Q: The target is a response regulator transcription factor from Sphingobacterium.

Target sequence: MEKVNIAIISNVRKLRCAYRILFDQDAQSPARIVLEGPSIETFGGKIDSLGKIDFLFLDYRLVLNNTALFFSLLNDYFPRTPIFLIVDKQHFKEAQRCTNYIKAFLSTDLHPAQLFSSIRETAKCHSYF

Starting binder: NKKSESEEEREEEVRLIRMIYRYLKRKFKKQGLDKKIKELDEMYKDFILEDFEDDEDDKKKLQ

This is the structural model for those sequences.
């Protein structure tokens, strides 16, 4: 299976770096991080030059205050891109307001093997037979 | 309050970072990739040191 291209948006630098290391260092990773930054504004004008983004990893912290407005803005940058919302178990209830805007929640406690399986399943459904 | 929001944020980051580190190190060890283990240890060393340097900068600003 060809690797999927992921964009990650999170205001937490070490969270972005941790996932980049995971995907870059494991040869069996189903994905690679092709775009990362602390906010949507980081990506202004760059998306066309980077090619297709298959999935968006989004930090829940960025969407809590103006949820509908933020997802509307995000759709302008990444139209029709499945969104996985990064959240820890302790804040999962807060993040539930986002359910209708996202493909799935991505727990920070999710083991890498389970994360890889989830990515592969989503890519398989996206690639019709 | 002596415990800051940044300390709570670091605890969450540390759990994710540690889990990923353990996963990669175990995988490299099973594959006999000793050079990659050394590279991984260097990456995690710099990752932690960068965070410590941010604390040092805050102290300098107070002076």
């Amino acid at each position: 299976m060809e690797k999927v291209n992921i964009a990650i948006i999170s205001n937490v630098r070490k969270l972005r770096c941790a996932y980049r290391i995971l995907f870059d260092q494991d040869a069996q990773s189903p994905a690679r991080i092709v775009l990362e930054g602390p906010s949507i504004e980081t990506f202004g004008g760059k998306i066309d030059s980077l090619g297709k983004i298959d999935f968006l990893f989004l930090d829940y912290r960025l969407v809590l205050n103006n949820t509908a407005l933020f997802f509307s803005l995000l759709n302008d940058y990444f139209p029709r891109t499945p969104i996985f919302l990064i959240v820890d178990k302790q804040h999962f209830k807060e993040a539930q307001r986002c359910t209708n805007y996202i493909k799935a929640f991505l727990s920070t406690d999710l083991h890498p093997a389970q994360l890889f399986s989830s990515i592969r399943e989503t890519a398989k459904c996206h690639s019709y037979f | 309050n002596k415990k800051s929001e940044s300390e709570e944020e670091r605890e969450e980051e540390v759990r994710l970072i540690r889990m990923i580190y353990r996963y990669l190190k175990r995988k490299f060890k099973k594959q006999g990739l000793d050079k990659k283990i050394k590279e991984l240890d260097e990456m995690y060393k710099d990752f932690i040191l960068e965070d410590f340097e941010d604390d040092e900068d805050d102290k300098k600003k107070l002076q």

All structures and binding effects here are computed rather than measured, and may be mistaken.

With the starting binder as the reference, what does M19R+I20V+Y23H do?

A: Predicted binding is essentially unchanged, so the reference stays. All three replacements lie in the binder's first helix. Met19 rests against the target's Asp109 through Pro112, whereas arginine touches Asp109 and hydrogen-bonds to the Thr108 backbone. Valine keeps Ile20's contacts with target Ala18 and Leu22. Histidine preserves Tyr23's hydrogen bond to target Asp26 but loses Leu22, His111 and Phe116. Gains and losses may cancel.

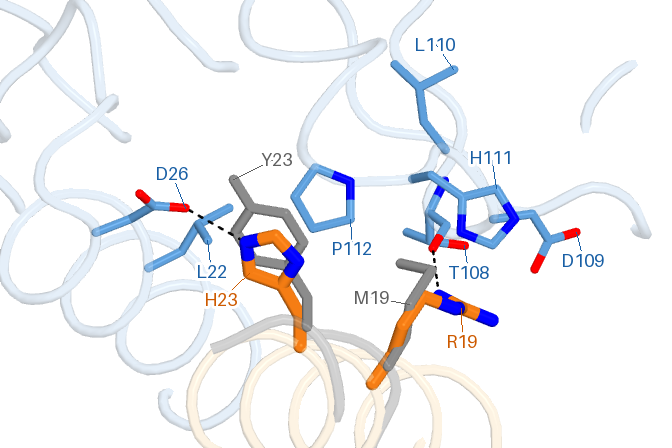
M19R and Y23H near target Asp26, Thr108, Asp109 and Pro112, with old side chains gray, new ones orange and target residues blue. Each close-up shows one of several predicted models, with close polar atoms joined by dashes; the description keeps to bonds found in a majority of the models.

Q: What about M43E?

A: This replacement is computed to be unfavorable and is dropped. Met43, in the binder's second helix, lies against target Gln25, while glutamate touches Ile21 instead. A negative charge may be poorly suited to a spot beside that hydrophobic residue and near the target's acidic Asp26.

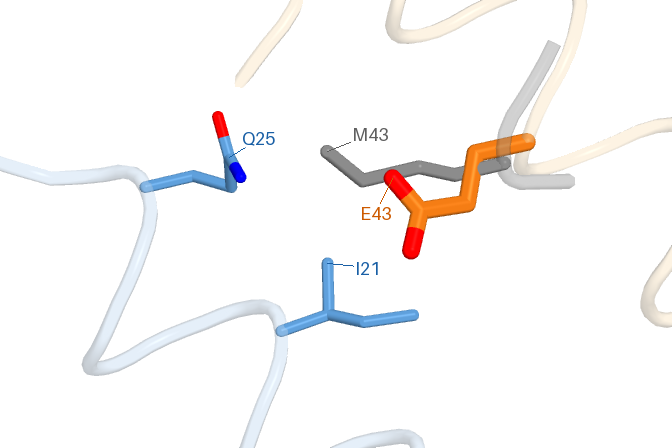
M43E with target Ile21 and Gln25.

Q: How does E9R+I20S+D51G fare?

A: It ranks worse than the reference. The binder's Ile20 fits against target Ala18 and Leu22, but the small, polar serine only grazes the surface. Glycine removes the salt bridge from binder loop residue Asp51 to target Lys14, and the new Arg9 brings positive charge close to target Arg61. Any of these could contribute.

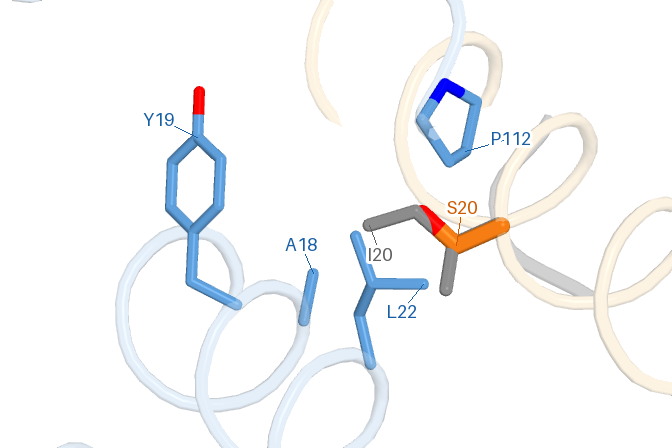
I20S with target Ala18, Tyr19, Leu22 and Pro112.

Q: And D55T?

A: The mutant ranks level with the reference and is not kept. Position 55 is in the binder's third helix, where neither aspartate nor threonine makes lasting contact with the target. A hydrogen bond appears elsewhere, from binder Glu8 to target His91, with no evident benefit.

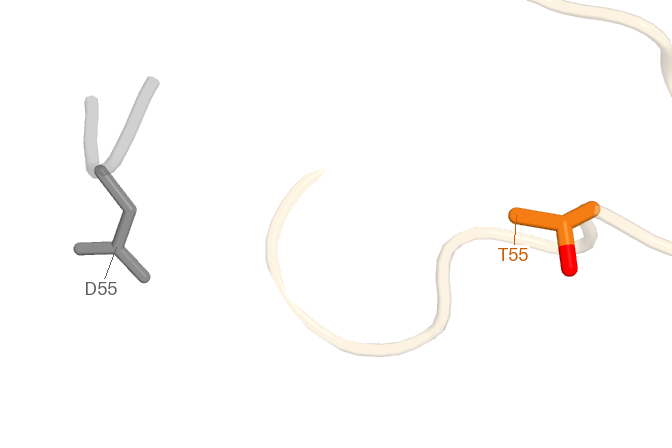
D55T, with the old binder overlaid on the new pose and no target residue close enough to draw.

Q: What happens with L16K+K27H+F47Y?

A: Predicted binding is much weaker, and the mutant cannot be placed reliably on the target. In the reference, binder Leu16 meets target Ala18 and Tyr19, Lys27 forms a salt bridge with target Asp26, and Phe47 leans on target Lys14 and Cys17. Putting a charge at hydrophobic position 16 and losing the salt bridge are plausible costs, but the new contacts are unknown.

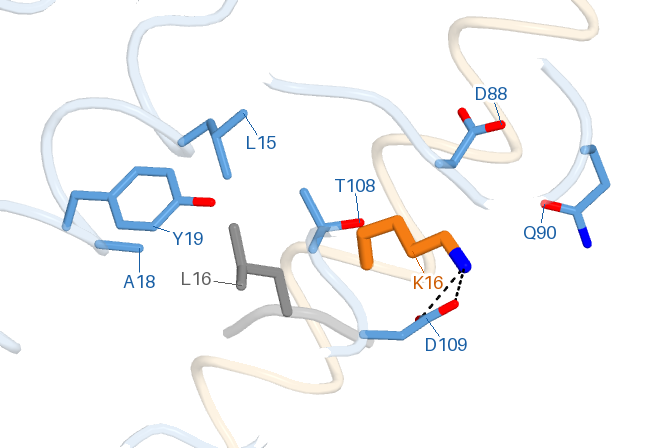
L16K with target Leu15, Ala18, Tyr19 and Thr108.

Q: What does E9K+L24I+F47Y give?

A: It is predicted to destabilize the complex greatly. The binder's Leu24 reaches target Ile21, Leu22, Gln25 and Asp26, while isoleucine, which branches nearer the backbone, retains only Leu22. Tyrosine at 47 keeps target Lys14 but loses Cys17, and lysine at 9 sits against the similarly charged target Arg61. F47Y is shared with the previous mutant, which makes it suspect without isolating it.

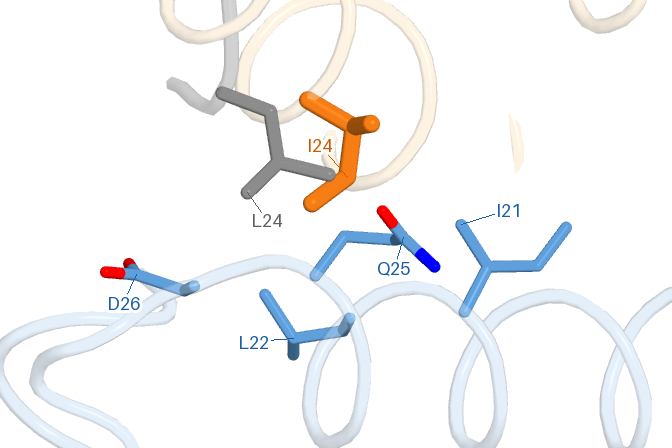
L24I with target Ile21, Leu22, Gln25 and Asp26.

Q: What is the effect of E50V?

A: It is computed to be neutral, leaving the reference in place. Glu50, at the end of the binder's second helix, forms a salt bridge with target Arg13, and valine has no steady partner. That bridge may be worth little, or a new one between binder Glu13 and target Arg61 may compensate.

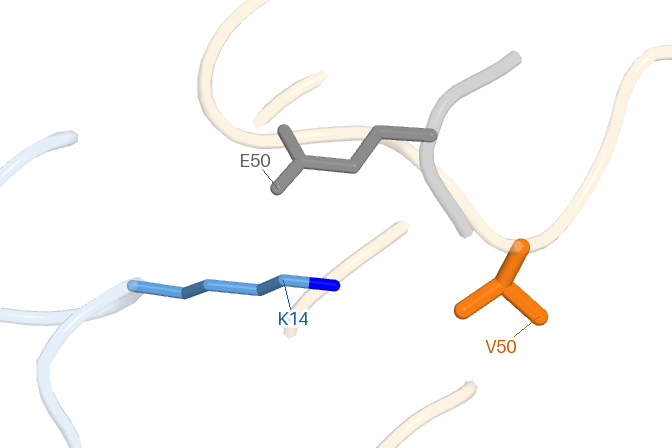
E50V near target Lys14, with the old binder overlaid on the new pose.

Q: How about I17L+E53N+D58L?

A: The ranking hardly moves. In the binder's first helix, leucine at 17 touches target Ala18 where isoleucine touches Lys14, apparently an even trade. Positions 53 and 58, in the third helix, stay clear of the target before and after replacement.

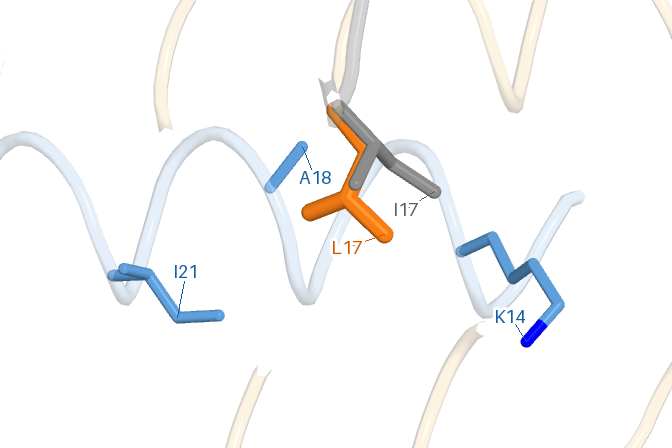
I17L with target Lys14, Ala18 and Ile21.

Q: What comes of E9A+E13Q+I20D?

A: This combination is computed to be highly unfavorable, and no dependable binding arrangement emerges. In the reference, binder Glu13 touches target Val12 and Glu9 just brushes it, so the mutant removes two acids from that end of the helix. It also puts a charge where Ile20 meets target Ala18 and Leu22. Burying aspartate there is probably costly, though its share cannot be separated.

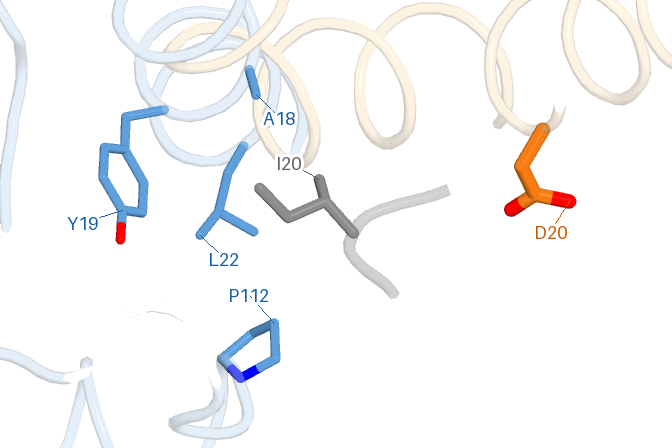
I20D with target Ala18, Tyr19, Leu22 and Pro112, the mutant overlaid on the earlier design's pose.

Q: What does M43R do?

A: Predicted binding stays about the same. Like glutamate, arginine at binder position 43 exchanges target Gln25 for Ile21, so that exchange alone does not explain the glutamate result. The sign of the charge may matter, or arginine's longer hydrocarbon stem may stand in better for methionine.

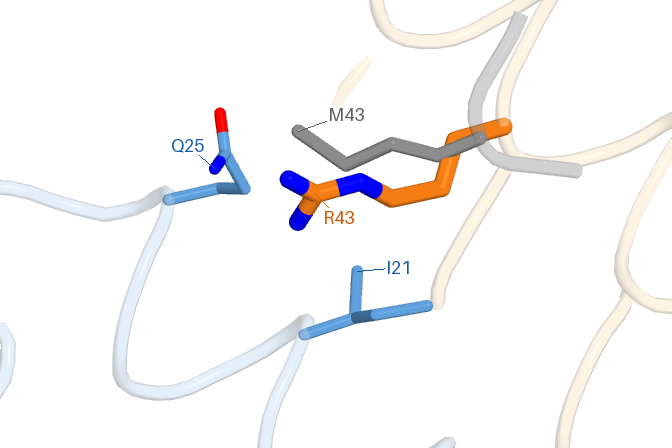
M43R with target Ile21 and Gln25.

Q: And L40W?

A: Predicted binding is weaker, so the reference holds. Leu40, in the binder's second helix, only skims target Ile21, and tryptophan makes fuller contact. However, binder Phe28 and Met43 lose target Gln25, and binder Tyr44 loses Ile21. The bulky ring seems to displace its neighbors.

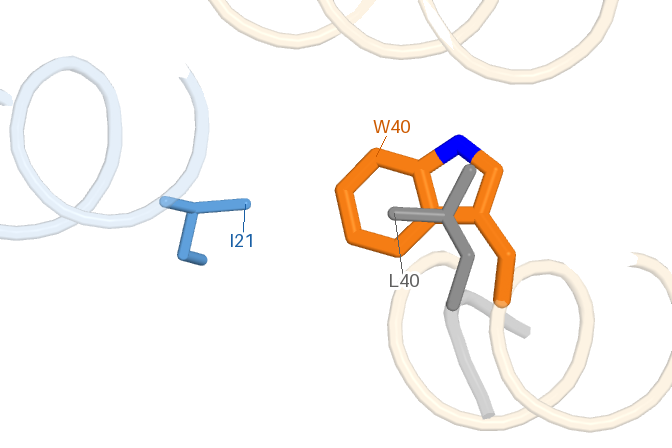
L40W with target Ile21.

Q: How does M43L compare?

A: It ranks alongside the reference and is not adopted. Leucine lies against target Gln25 just as the binder's methionine does, suggesting that another medium-sized nonpolar side chain serves equally well.

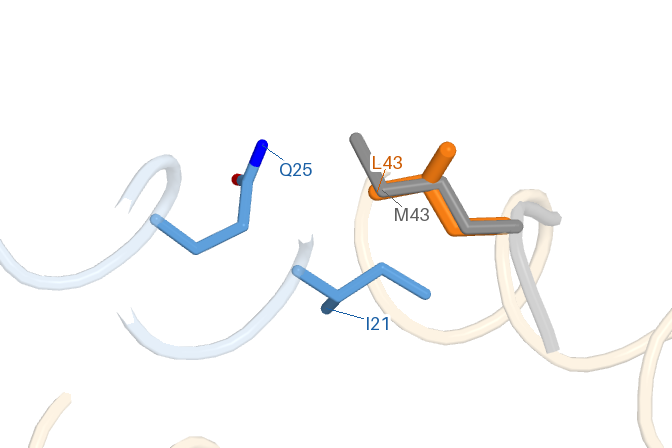
M43L with target Ile21 and Gln25.

Q: What about R15K?

A: No real change in stability is predicted. Arg15, in the binder's first helix, forms a salt bridge with target Asp109. The shorter lysine keeps the charge but finds no consistent partner, so this bridge appears dispensable.

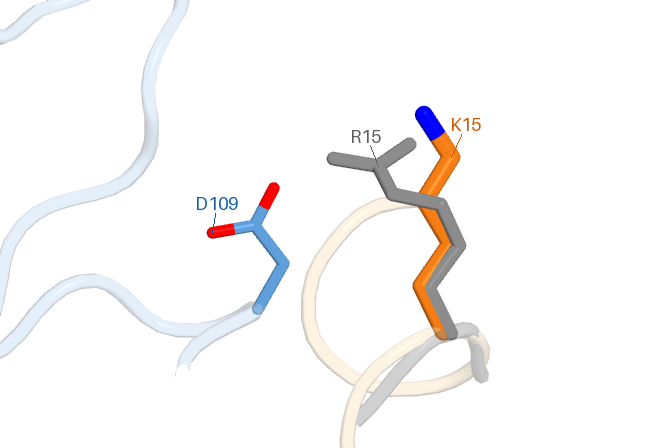
R15K with target Asp109.

Q: What happens with E13D+M19R+F47L?

A: Predicted binding is stronger, and this mutant becomes the reference. Binder position 13 trades contact with target Val12 for a salt bridge to Arg61. Arginine at 19 gives up methionine's contacts with target Leu110 through Pro112, but hydrogen-bonds to the Thr108 backbone and takes over the Asp109 salt bridge from binder Arg15. Leucine at 47 keeps target Lys14 and Cys17 and adds a backbone hydrogen bond to Lys14.

Better polar pairing may explain the gain, but no single replacement can be credited. M19R also appears in the first mutant, which shows no net gain.

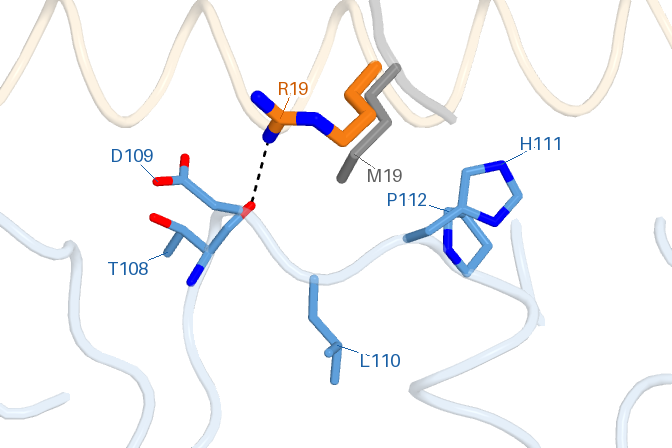
M19R with target Thr108, Asp109, Leu110, His111 and Pro112.

Q: From this reference, what does L16M+I20D+L47D do?

A: It ranks worse and is set aside. Methionine preserves binder Leu16's contacts, now with target Leu15, Tyr19 and Thr108. Aspartate at 20 largely withdraws from target Ala18 and Leu22, while aspartate at 47 loses target Cys17 and the hydrogen bond to Lys14. The likely cost is putting short, charged side chains where hydrophobic ones fit.

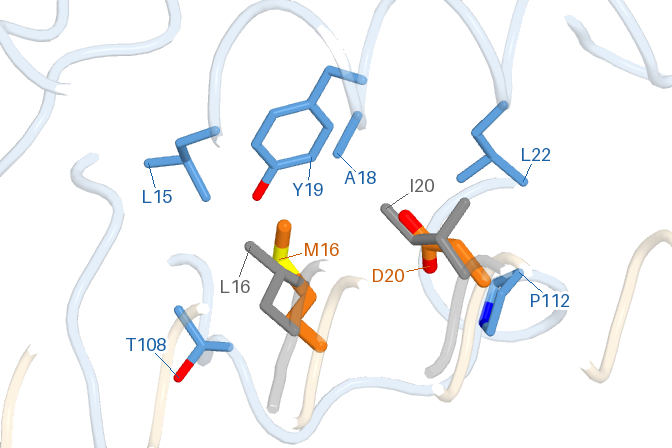
L16M and I20D with target Leu15, Ala18, Tyr19, Leu22 and Thr108.

Q: How does L16F+R19M+M43V fare?

A: The net effect is computed to be negligible, so the reference remains. Phenylalanine keeps binder Leu16's partners and adds target Ala18. Methionine at 19 swaps arginine's polar bonds for contact with target Leu110 and Pro112, and valine at 43 keeps target Ile21 but loses Gln25. Each position may tolerate these nonpolar alternatives, or their effects may offset one another.

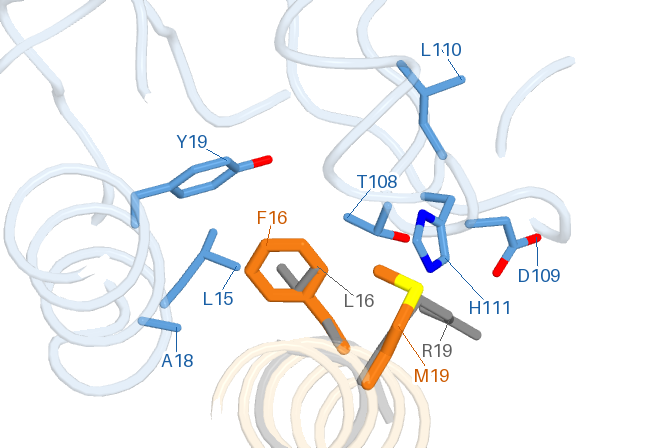
L16F and R19M with target Leu15, Ala18, Tyr19, Thr108, Asp109 and Leu110.

Q: What about E5Y+D13W+L16I?

A: This mutant ranks about even with the reference and is not carried forward. Binder Glu5 has no stable contact, whereas tyrosine reaches target Val12 and Lys14. Tryptophan at 13 also meets Lys14, giving up the salt bridge to target Arg61, which binder Glu9 and Glu12 pick up instead. Isoleucine at 16 retains only target Thr108. The added aromatic contacts may balance that loss.

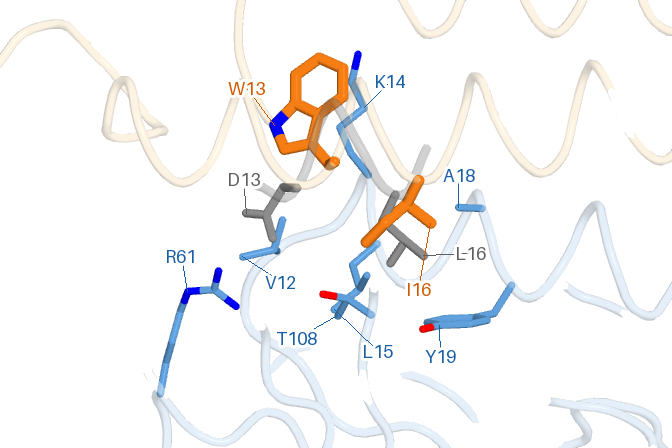
L16I and D13W with target Lys14, Leu15, Tyr19, Arg61 and Thr108.

Q: And E5R?

A: It is predicted to stabilize the complex and becomes the reference. Near the start of the binder's first helix, glutamate has no steady partner, but arginine hydrogen-bonds to target Tyr60 and forms a salt bridge with Glu94. Binder Glu9 also gains a salt bridge to target Arg61. As the only replacement, E5R accounts for the gain, probably because a long, positive side chain can reach and complement this acidic spot.

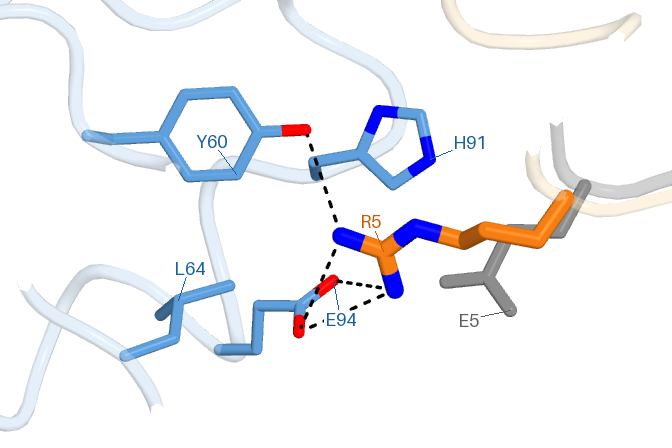
E5R with target Tyr60, Leu64, His91 and Glu94.

Q: Which design is best overall?

A: The one carrying E5R+E13D+M19R+F47L, which ranks better than the starting binder and has a confidently predicted interface.

Final binder: NKKSRSEEEREEDVRLIRRIYRYLKRKFKKQGLDKKIKELDEMYKDLILEDFEDDEDDKKKLQ

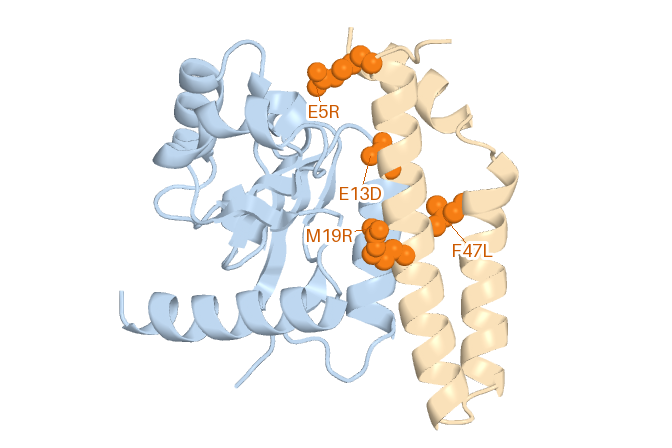
The final complex, with the target pale blue, the binder pale orange and side chains that differ from the start as orange spheres.

Q: What does this target want from a binder?

A: The predictions favor a first helix with a hydrophobic middle and matched charges on either side. Binder Leu16, Ile17, Ile20, Tyr23 and Leu24 cover the target surface around Leu15, Ala18, Tyr19, Ile21, Leu22 and Pro112. Position 16 appears to accept several nonpolar shapes, and position 20 suits isoleucine or perhaps valine. The second helix adds Met43, Tyr44 and Leu47 against target Gln25, Ile21, Lys14 and Cys17.

Around this core, the best-supported choice is arginine at binder position 5, facing target Tyr60 and Glu94. The best design also has acids at 9 and 13 for target Arg61, arginine at 19 for Thr108 and Asp109, and lysine at 27 for Asp26, though none is tested alone. The third-helix replacements and the salt bridges from binder positions 15 and 50 seem to matter little.

The predictions disfavor glutamate at binder position 43 and tryptophan at 40. With less certainty, since these occur only in combinations, they also argue against positive charge at 9, lysine at 16, serine or aspartate at 20, isoleucine at 24, and tyrosine or aspartate at 47.